Side-chain preferences of an antibody Fv modelled against ThiS

An aspartate in a loop just beyond a short helix lay at the centre of the site, with a partly hydrophobic surface on one side and polar loop residues on the other. It belonged to the target, the thiamine biosynthesis protein ThiS from Ignatzschineriaceae.

The target sequence was: MEIVINGEKVAIARDIDNIAVLIDHLDLQNRRFFIVEKNREVVKKEDYATTAVVAGDQFEIVHFVGGG

The starting antibody Fv was: VH: QVQLVQSGAEVKKPGASVKVSCKAFGYTETIPSFHWVRQAPGQGLEWVGWINTVLNETNYAQKFQGRVTMTRDTSISTAYMELSRLRSDDTAVYYCARPYYPIHALDIWGQGTMVTVSS VL: DIQMTQSPSSVSASVGDRVTIACRASESISSSLNWYQQRPGKAPQLLIYAASNLQSGVPSRFSGSGSGTDFTLTINSLQPEDFATYYCQQSYDETLTFGGGTKLEIK

Predicted structure:
Amino acid sequence: MEIVINGEKVAIARDIDNIAVLIDHLDLQNRRFFIVEKNREVVKKEDYATTAVVAGDQFEIVHFVGGG
Amino acid sequence: QVQLVQSGAEVKKPGASVKVSCKAFGYTETIPSFHWVRQAPGQGLEWVGWINTVLNETNYAQKFQGRVTMTRDTSISTAYMELSRLRSDDTAVYYCARPYYPIHALDIWGQGTMVTVSS
Amino acid sequence: DIQMTQSPSSVSASVGDRVTIACRASESISSSLNWYQQRPGKAPQLLIYAASNLQSGVPSRFSGSGSGTDFTLTINSLQPEDFATYYCQQSYDETLTFGGGTKLEIK
């Protein structure tokens, strides 16, 4: 299925069906200091596992501290 | 299925820079990150850093801070590592590799790119 | 950084032998430890992930164990293709750290 992350189209498997799994799939599980917005709404870390990911969802993932 | 193909061997003088490419083939899903690992002749594996291609964010091993830049071009599924101010002890094979959900291990590696820095 | 210490640095063994390789982390990494095999002139290949899980296509003579700081890779009944260098690697934090490697040579 296809979703949008930070304005770019991203192709993912259908079993990536919640935000916790999505973060893990993006290799962000050990990354800190970021915020996830799903369809313009902030999702708190404690809600990742219960928040669905479906085709056409638009995510913004914002890192607080700039990378090198 | 998925393959990572790296650019060819490079011979450089001390003080120069090198840019190694890593292109992904045979994928059906976006590859979210690439890791770079080097190996000096007869030595062990050393992590250089990582780029998240979705977020365009990087993290480098402290040893390489200020000398390494990792970039990507998502339109051609290619990651790059550039190492500047080369020294003779930068002579190594440079590998790109990807982690795989759900195992969080480097399951696919490029063939390696030999970079030789000779004084 | 989390430091990974492998032992021994090299071992000589015969086909059919059982070999155990140790890996120690400088702090607890839970079960976030991977093992790689590297044959001469080749890129590393993943053997074991998350301390004890065999990667697809890896023979059952390979096994991994441990958690926290102490981990082992065991190879039962060595085959000719098993003579290679083995690396542990932690994936607990944002920096990946490899052990120094263990070269397994034919006696």

All structures and outcomes were computed, and none was measured in a laboratory. Binder residues carry the prefix HC (heavy chain) or LC (light chain), and unprefixed residues belong to the target. Numbering is sequential along each chain.

In the starting model, CDR-H1 and CDR-H2 converged on that aspartate, D27, and extended over the neighbouring strands. CDR-H3 lay against the helix, and CDR-L3 met N30 and R31. Each mutant was made from, and compared with, the best design so far, termed the template.

The first mutant combined HC V54→A with HC Y101→N. The valine had rested against I5, V10 and L26, and the tyrosine against V21, D24 and H25 on the helix. Computed binding went down sharply, and the complex could not be modelled reliably. Both mutations removed nonpolar bulk, so lost packing was a likely cause, although their shares could not be separated.

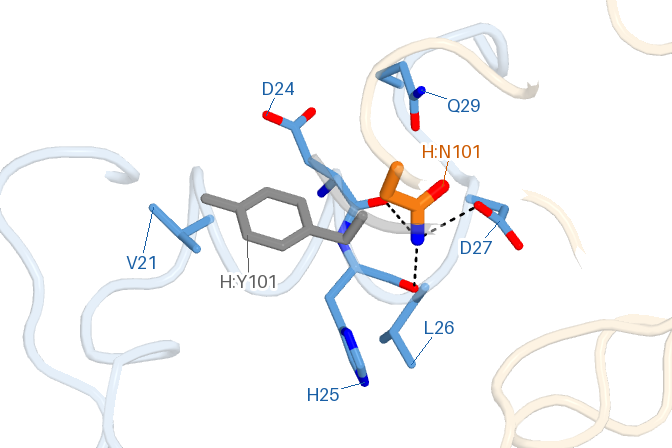
HC Y101→N beside V21, D24 and H25, with the old side chain in gray, the new one in orange and target residues in blue. Here and below, any dashes link polar atoms that lie close in one sampled model; the description keeps to bonds found in a majority of the models.

HC L55→H was paired with LC D93→Y. The leucine had contacted L28 and I61, while the aspartate had hydrogen-bonded to N30 through its backbone. This mutant was a far poorer predicted binder, with no dependable placement on the target. A polar ring may have suited the aliphatic patch badly, or the tyrosine may have crowded the loop.

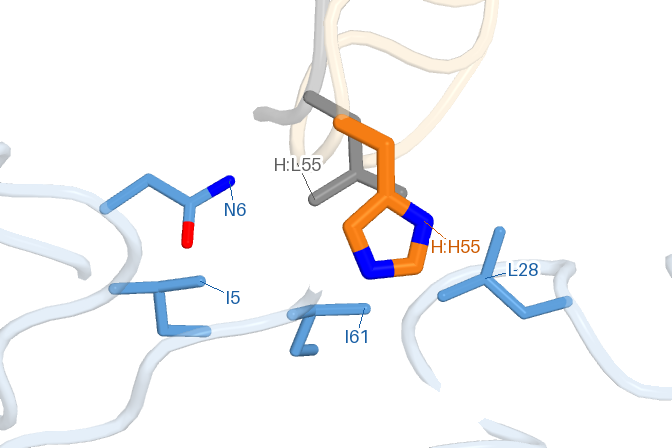
HC L55→H, overlaid on the template's pose, near I5, N6, L28 and I61.

HC N59→W altered a residue with no stable target contact, and the accompanying LC D93→S altered one whose backbone bonded to N30. Computed binding stayed about level, and the template was kept. The tryptophan lay against R31 and H63, whereas the serine only grazed N30. LC E94 gained a backbone hydrogen bond to R31 but lost its packing against N30, so gains and losses may have cancelled.

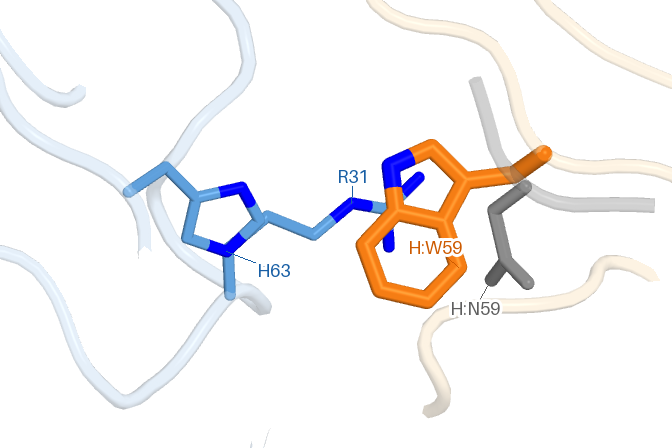
HC N59→W with R31 and H63.

HC E57→Q neutralised a glutamate that formed a salt bridge with R31 and leaned on H63. Predicted affinity was essentially unchanged. The glutamine gave up the salt bridge but stayed against H63 and hydrogen-bonded to it, suggesting that the charge pair was replaceable.

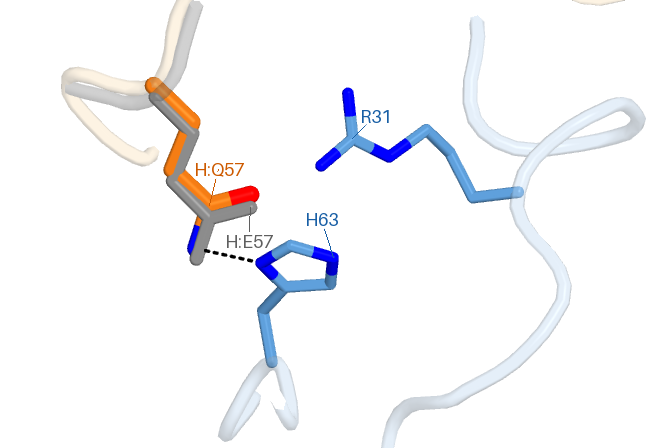
HC E57→Q beside R31 and H63.

HC S33→K and HC W50→K replaced residues that both hydrogen-bonded to D27 and enclosed it, the tryptophan also touching R31. Together they were predicted to weaken binding, and no trustworthy pose emerged. Lysine complements aspartate in charge, but long, flexible chains probably could not reproduce the fit of a small hydroxyl and a rigid indole.

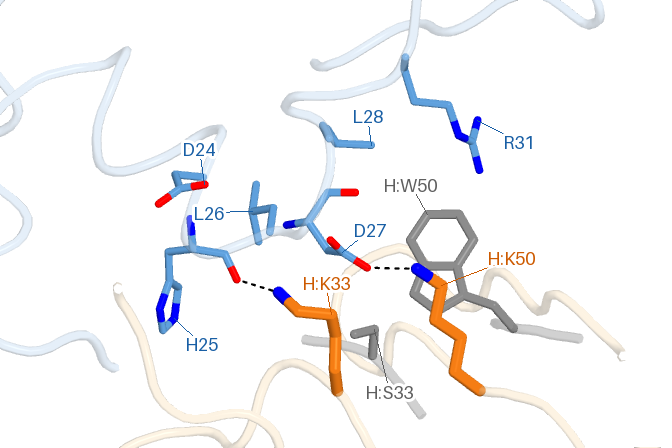
HC S33→K and HC W50→K near L26, D27, L28 and R31.

HC F34→I, at a position without steady target contact, came with HC H104→R, where the histidine had lain against D24 and hydrogen-bonded to D24 and Q29. The pair was expected to reduce affinity. The binding geometry was left uncertain. Arginine may have been too long for the histidine's polar contacts, or the isoleucine may have disturbed the support of CDR-H1.

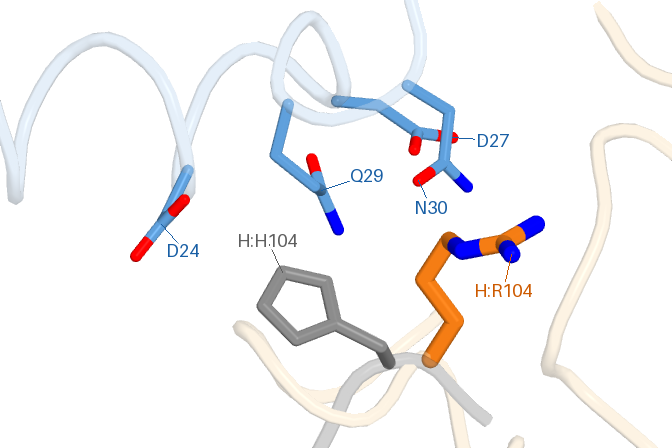
HC H104→R with D24, D27, Q29 and N30.

HC N59→Q lengthened by one methylene an amide that had made no lasting contact with the target. The mutant was neither a better nor a poorer predicted binder. Glutamine reached R31 and hydrogen-bonded to it, but LC E94 again lost its packing against N30. As with tryptophan, extra reach here seemed to trade one contact for another.

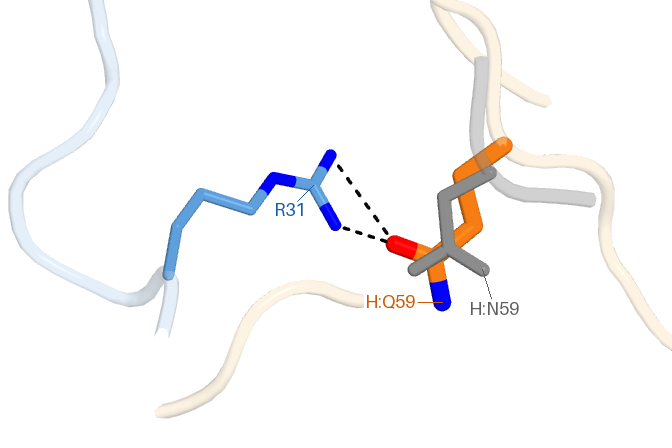
HC N59→Q next to R31.

In CDR-H3, HC P99→N was combined with HC H104→N. The proline had only brushed D27, while the histidine had bonded to D24 and Q29. Computed binding went down, and the model was too uncertain to assign new contacts. Removing the proline may have loosened the loop, and the shorter replacement for histidine may have fallen short of its partners.

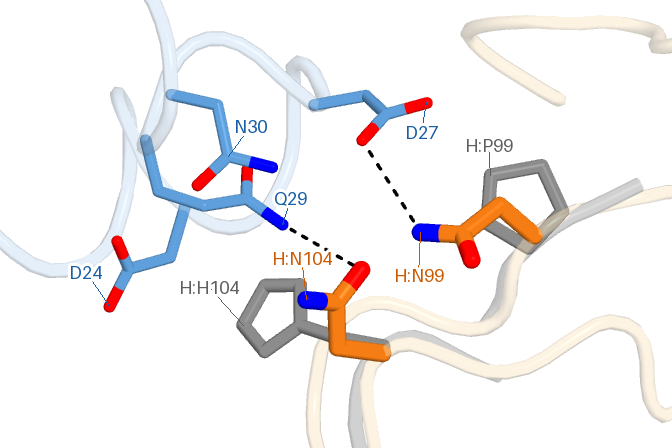
HC H104→N and HC P99→N near D24, D27, Q29 and N30.

LC E94→D shortened a glutamate that touched N30 and R31 and formed a salt bridge with the latter. Expected affinity remained much the same. The aspartate kept the salt bridge and the N30 contact, so the lost packing against R31 apparently mattered little. The starting design was still the template.

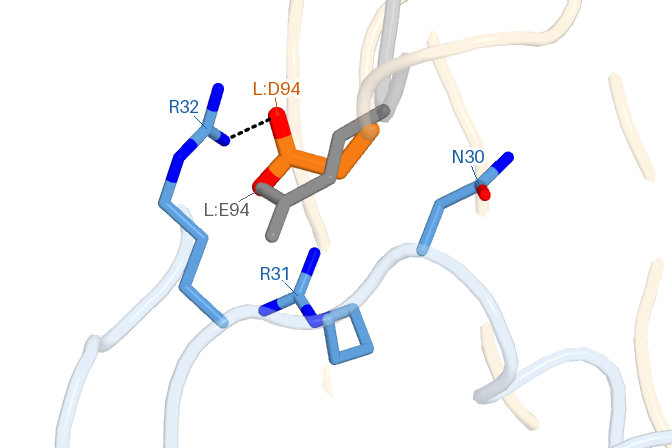
LC E94→D with N30, R31 and R32.

HC E29→Y replaced a glutamate that lay along I12 and A13 and hydrogen-bonded to the A13 backbone. The mutation was predicted to strengthen binding, and this mutant became the template. Tyrosine lost the hydrogen bond but covered A11 as well as I12 and A13. A broad aromatic ring probably suited this nonpolar stretch better than a carboxylate, which is costly to withdraw from water.

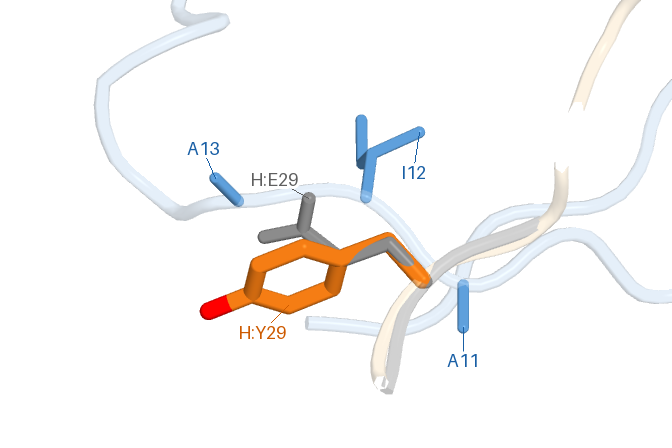
HC E29→Y beside A11, I12 and A13.

HC E57→I and LC S91→N were introduced together. In the current template, the glutamate touched H63 and hydrogen-bonded to it, and the serine's backbone bonded to N30. Computed binding went up markedly, and both mutations were carried forward. Isoleucine rested against H63 without a hydrogen bond, and asparagine preserved the backbone bond. Because glutamine at HC 57 had changed little, hydrophobic packing seemed a likelier explanation than charge removal alone, but neither mutation was tested separately.

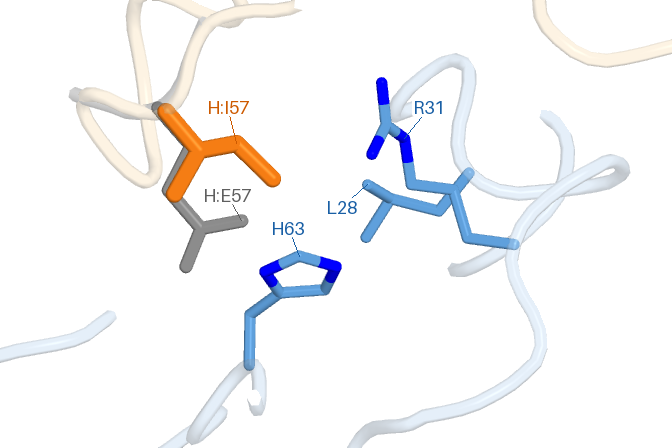
HC E57→I near L28, R31 and H63.

HC P99→H and HC Y101→H replaced the proline at the fringe of D27 and the tyrosine spanning V21, D24 and H25. They were expected to reduce affinity greatly. HC H99 pressed against D27, and HC H101 hydrogen-bonded to D24 while touching D24 and H25. However, the V21 contact disappeared, as did the packing of HC H104 against D24. The new polar contacts apparently could not compensate for poorer coverage of the helix.

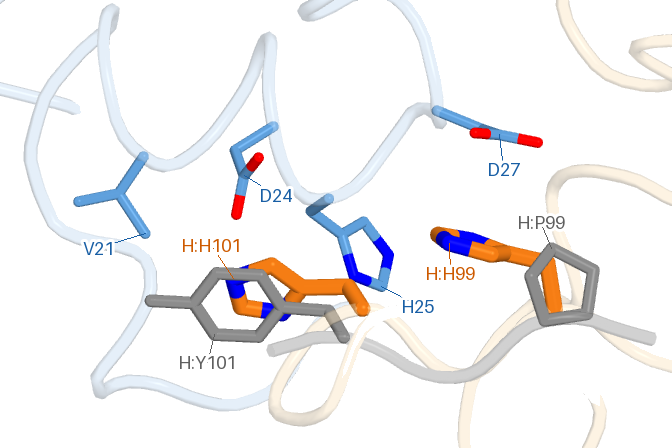
HC Y101→H and HC P99→H with V21, D24, H25 and D27.

HC H35→Y enlarged a residue that had scarcely reached D27. Computed binding hardly moved, and the mutation was not retained. The tyrosine met D27 and hydrogen-bonded to it, while HC W50 lost its packing there, suggesting that the two rings competed for the same aspartate.

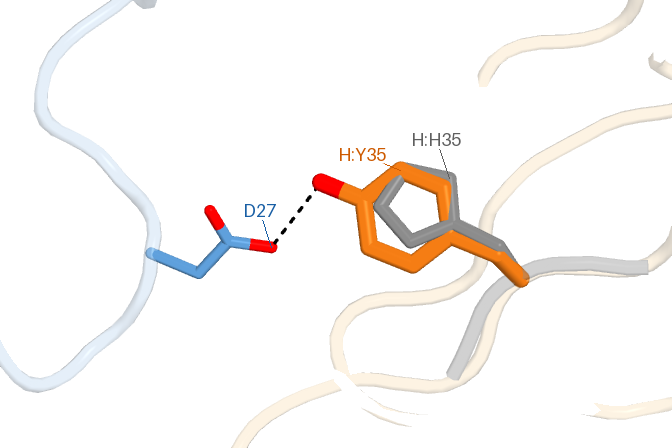
HC H35→Y next to D27.

HC N52→R was combined with HC V54→G. The asparagine had hydrogen-bonded to the L26 backbone, and the valine had sat against I5 and L26. The result was a much poorer predicted binder whose position on the target was unresolved. Arginine may not have fitted so near the backbone, and glycine would have removed nonpolar packing while making CDR-H2 more flexible.

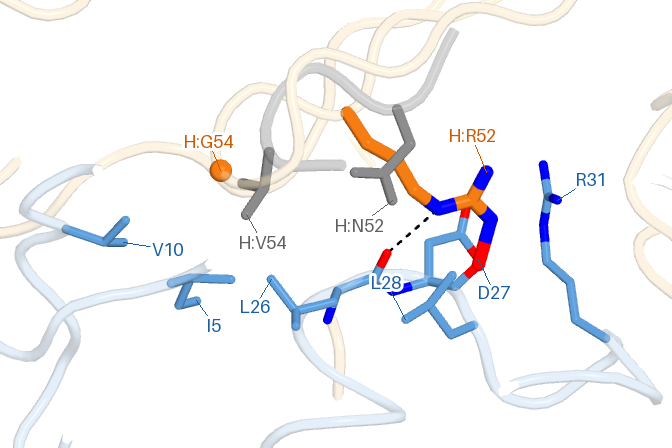
HC N52→R and HC V54→G near I5, V10, L26 and D27.

HC L55→T and HC I57→T placed threonines where leucine had contacted L28 and I61 and isoleucine had contacted H63. The mutations were predicted to weaken binding. HC T55 touched I61 and H63 but no longer L28, and HC T57 stayed on H63. Elsewhere, HC T74 gained a hydrogen bond to E8, LC E94 gained one to the R32 backbone, and HC P99 settled against D27. These additions seemingly did not repay the loss of hydrophobic surface.

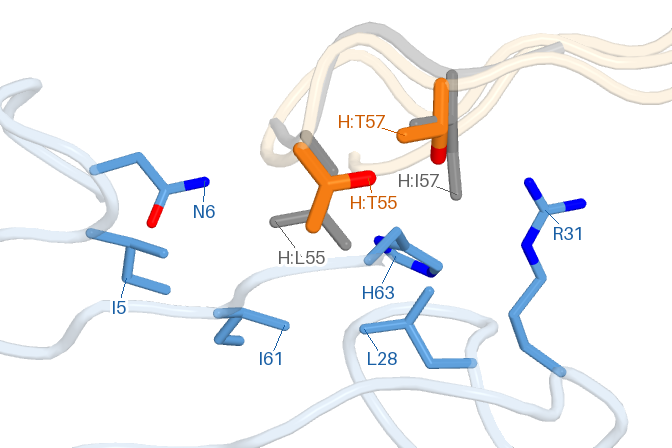
HC L55→T and HC I57→T with L28, R31, I61 and H63.

LC N91→D exchanged an amide for a carboxylate at a residue whose backbone bonded to N30. Computed binding went down. The backbone bond persisted, so the contacts did not explain the result. An unpaired negative charge may have been unfavourable in this environment.

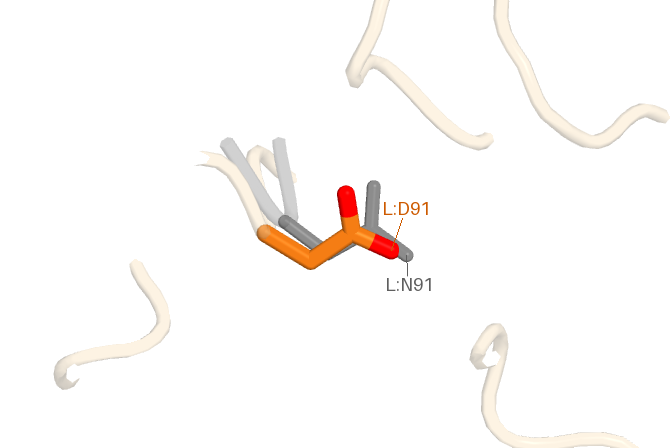
LC N91→D, with no target residue close enough to be drawn.

The best design overall carried HC E29→Y, HC E57→I and LC S91→N. It was a far better predicted binder than the starting Fv, although its interface was modelled with only moderate confidence.

Its sequence was: VH: QVQLVQSGAEVKKPGASVKVSCKAFGYTYTIPSFHWVRQAPGQGLEWVGWINTVLNITNYAQKFQGRVTMTRDTSISTAYMELSRLRSDDTAVYYCARPYYPIHALDIWGQGTMVTVSS VL: DIQMTQSPSSVSASVGDRVTIACRASESISSSLNWYQQRPGKAPQLLIYAASNLQSGVPSRFSGSGSGTDFTLTINSLQPEDFATYYCQQNYDETLTFGGGTKLEIK

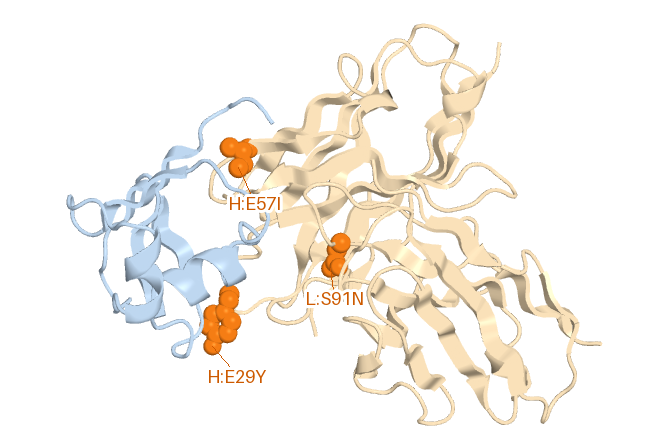
The whole final complex, with the target in pale blue, the binder in pale orange and the side chains that differ from the start as orange spheres.

Taken together, the predictions favoured nonpolar cover around a closely fitted polar centre. The clearest single gain came from an aromatic ring at HC 29, over A11, I12 and A13. Aliphatic side chains were favoured in CDR-H2, with HC V54 on I5 and L26, HC L55 on L28 and I61, and HC I57 on H63, while HC Y101 covered the helix as far as V21. At the centre, HC S33 and HC W50 held D27, HC N52 bonded to the L26 backbone, and HC H104 engaged D24 and Q29. Most of these preferences were inferred from paired mutations, and the backbone pairing of HC T30 with A11 went untested. The light chain held N30 through backbone bonds, with neutral asparagine preferred to aspartate at LC 91.

The predictions argued against shrinking the hydrophobic residues or making them polar, and against replacing fitted hydrogen-bonding groups with lysine or arginine, even beside target aspartates. Additional hydrogen bonds to D27, R31 or H63 brought no computed advantage when other contacts were lost in exchange.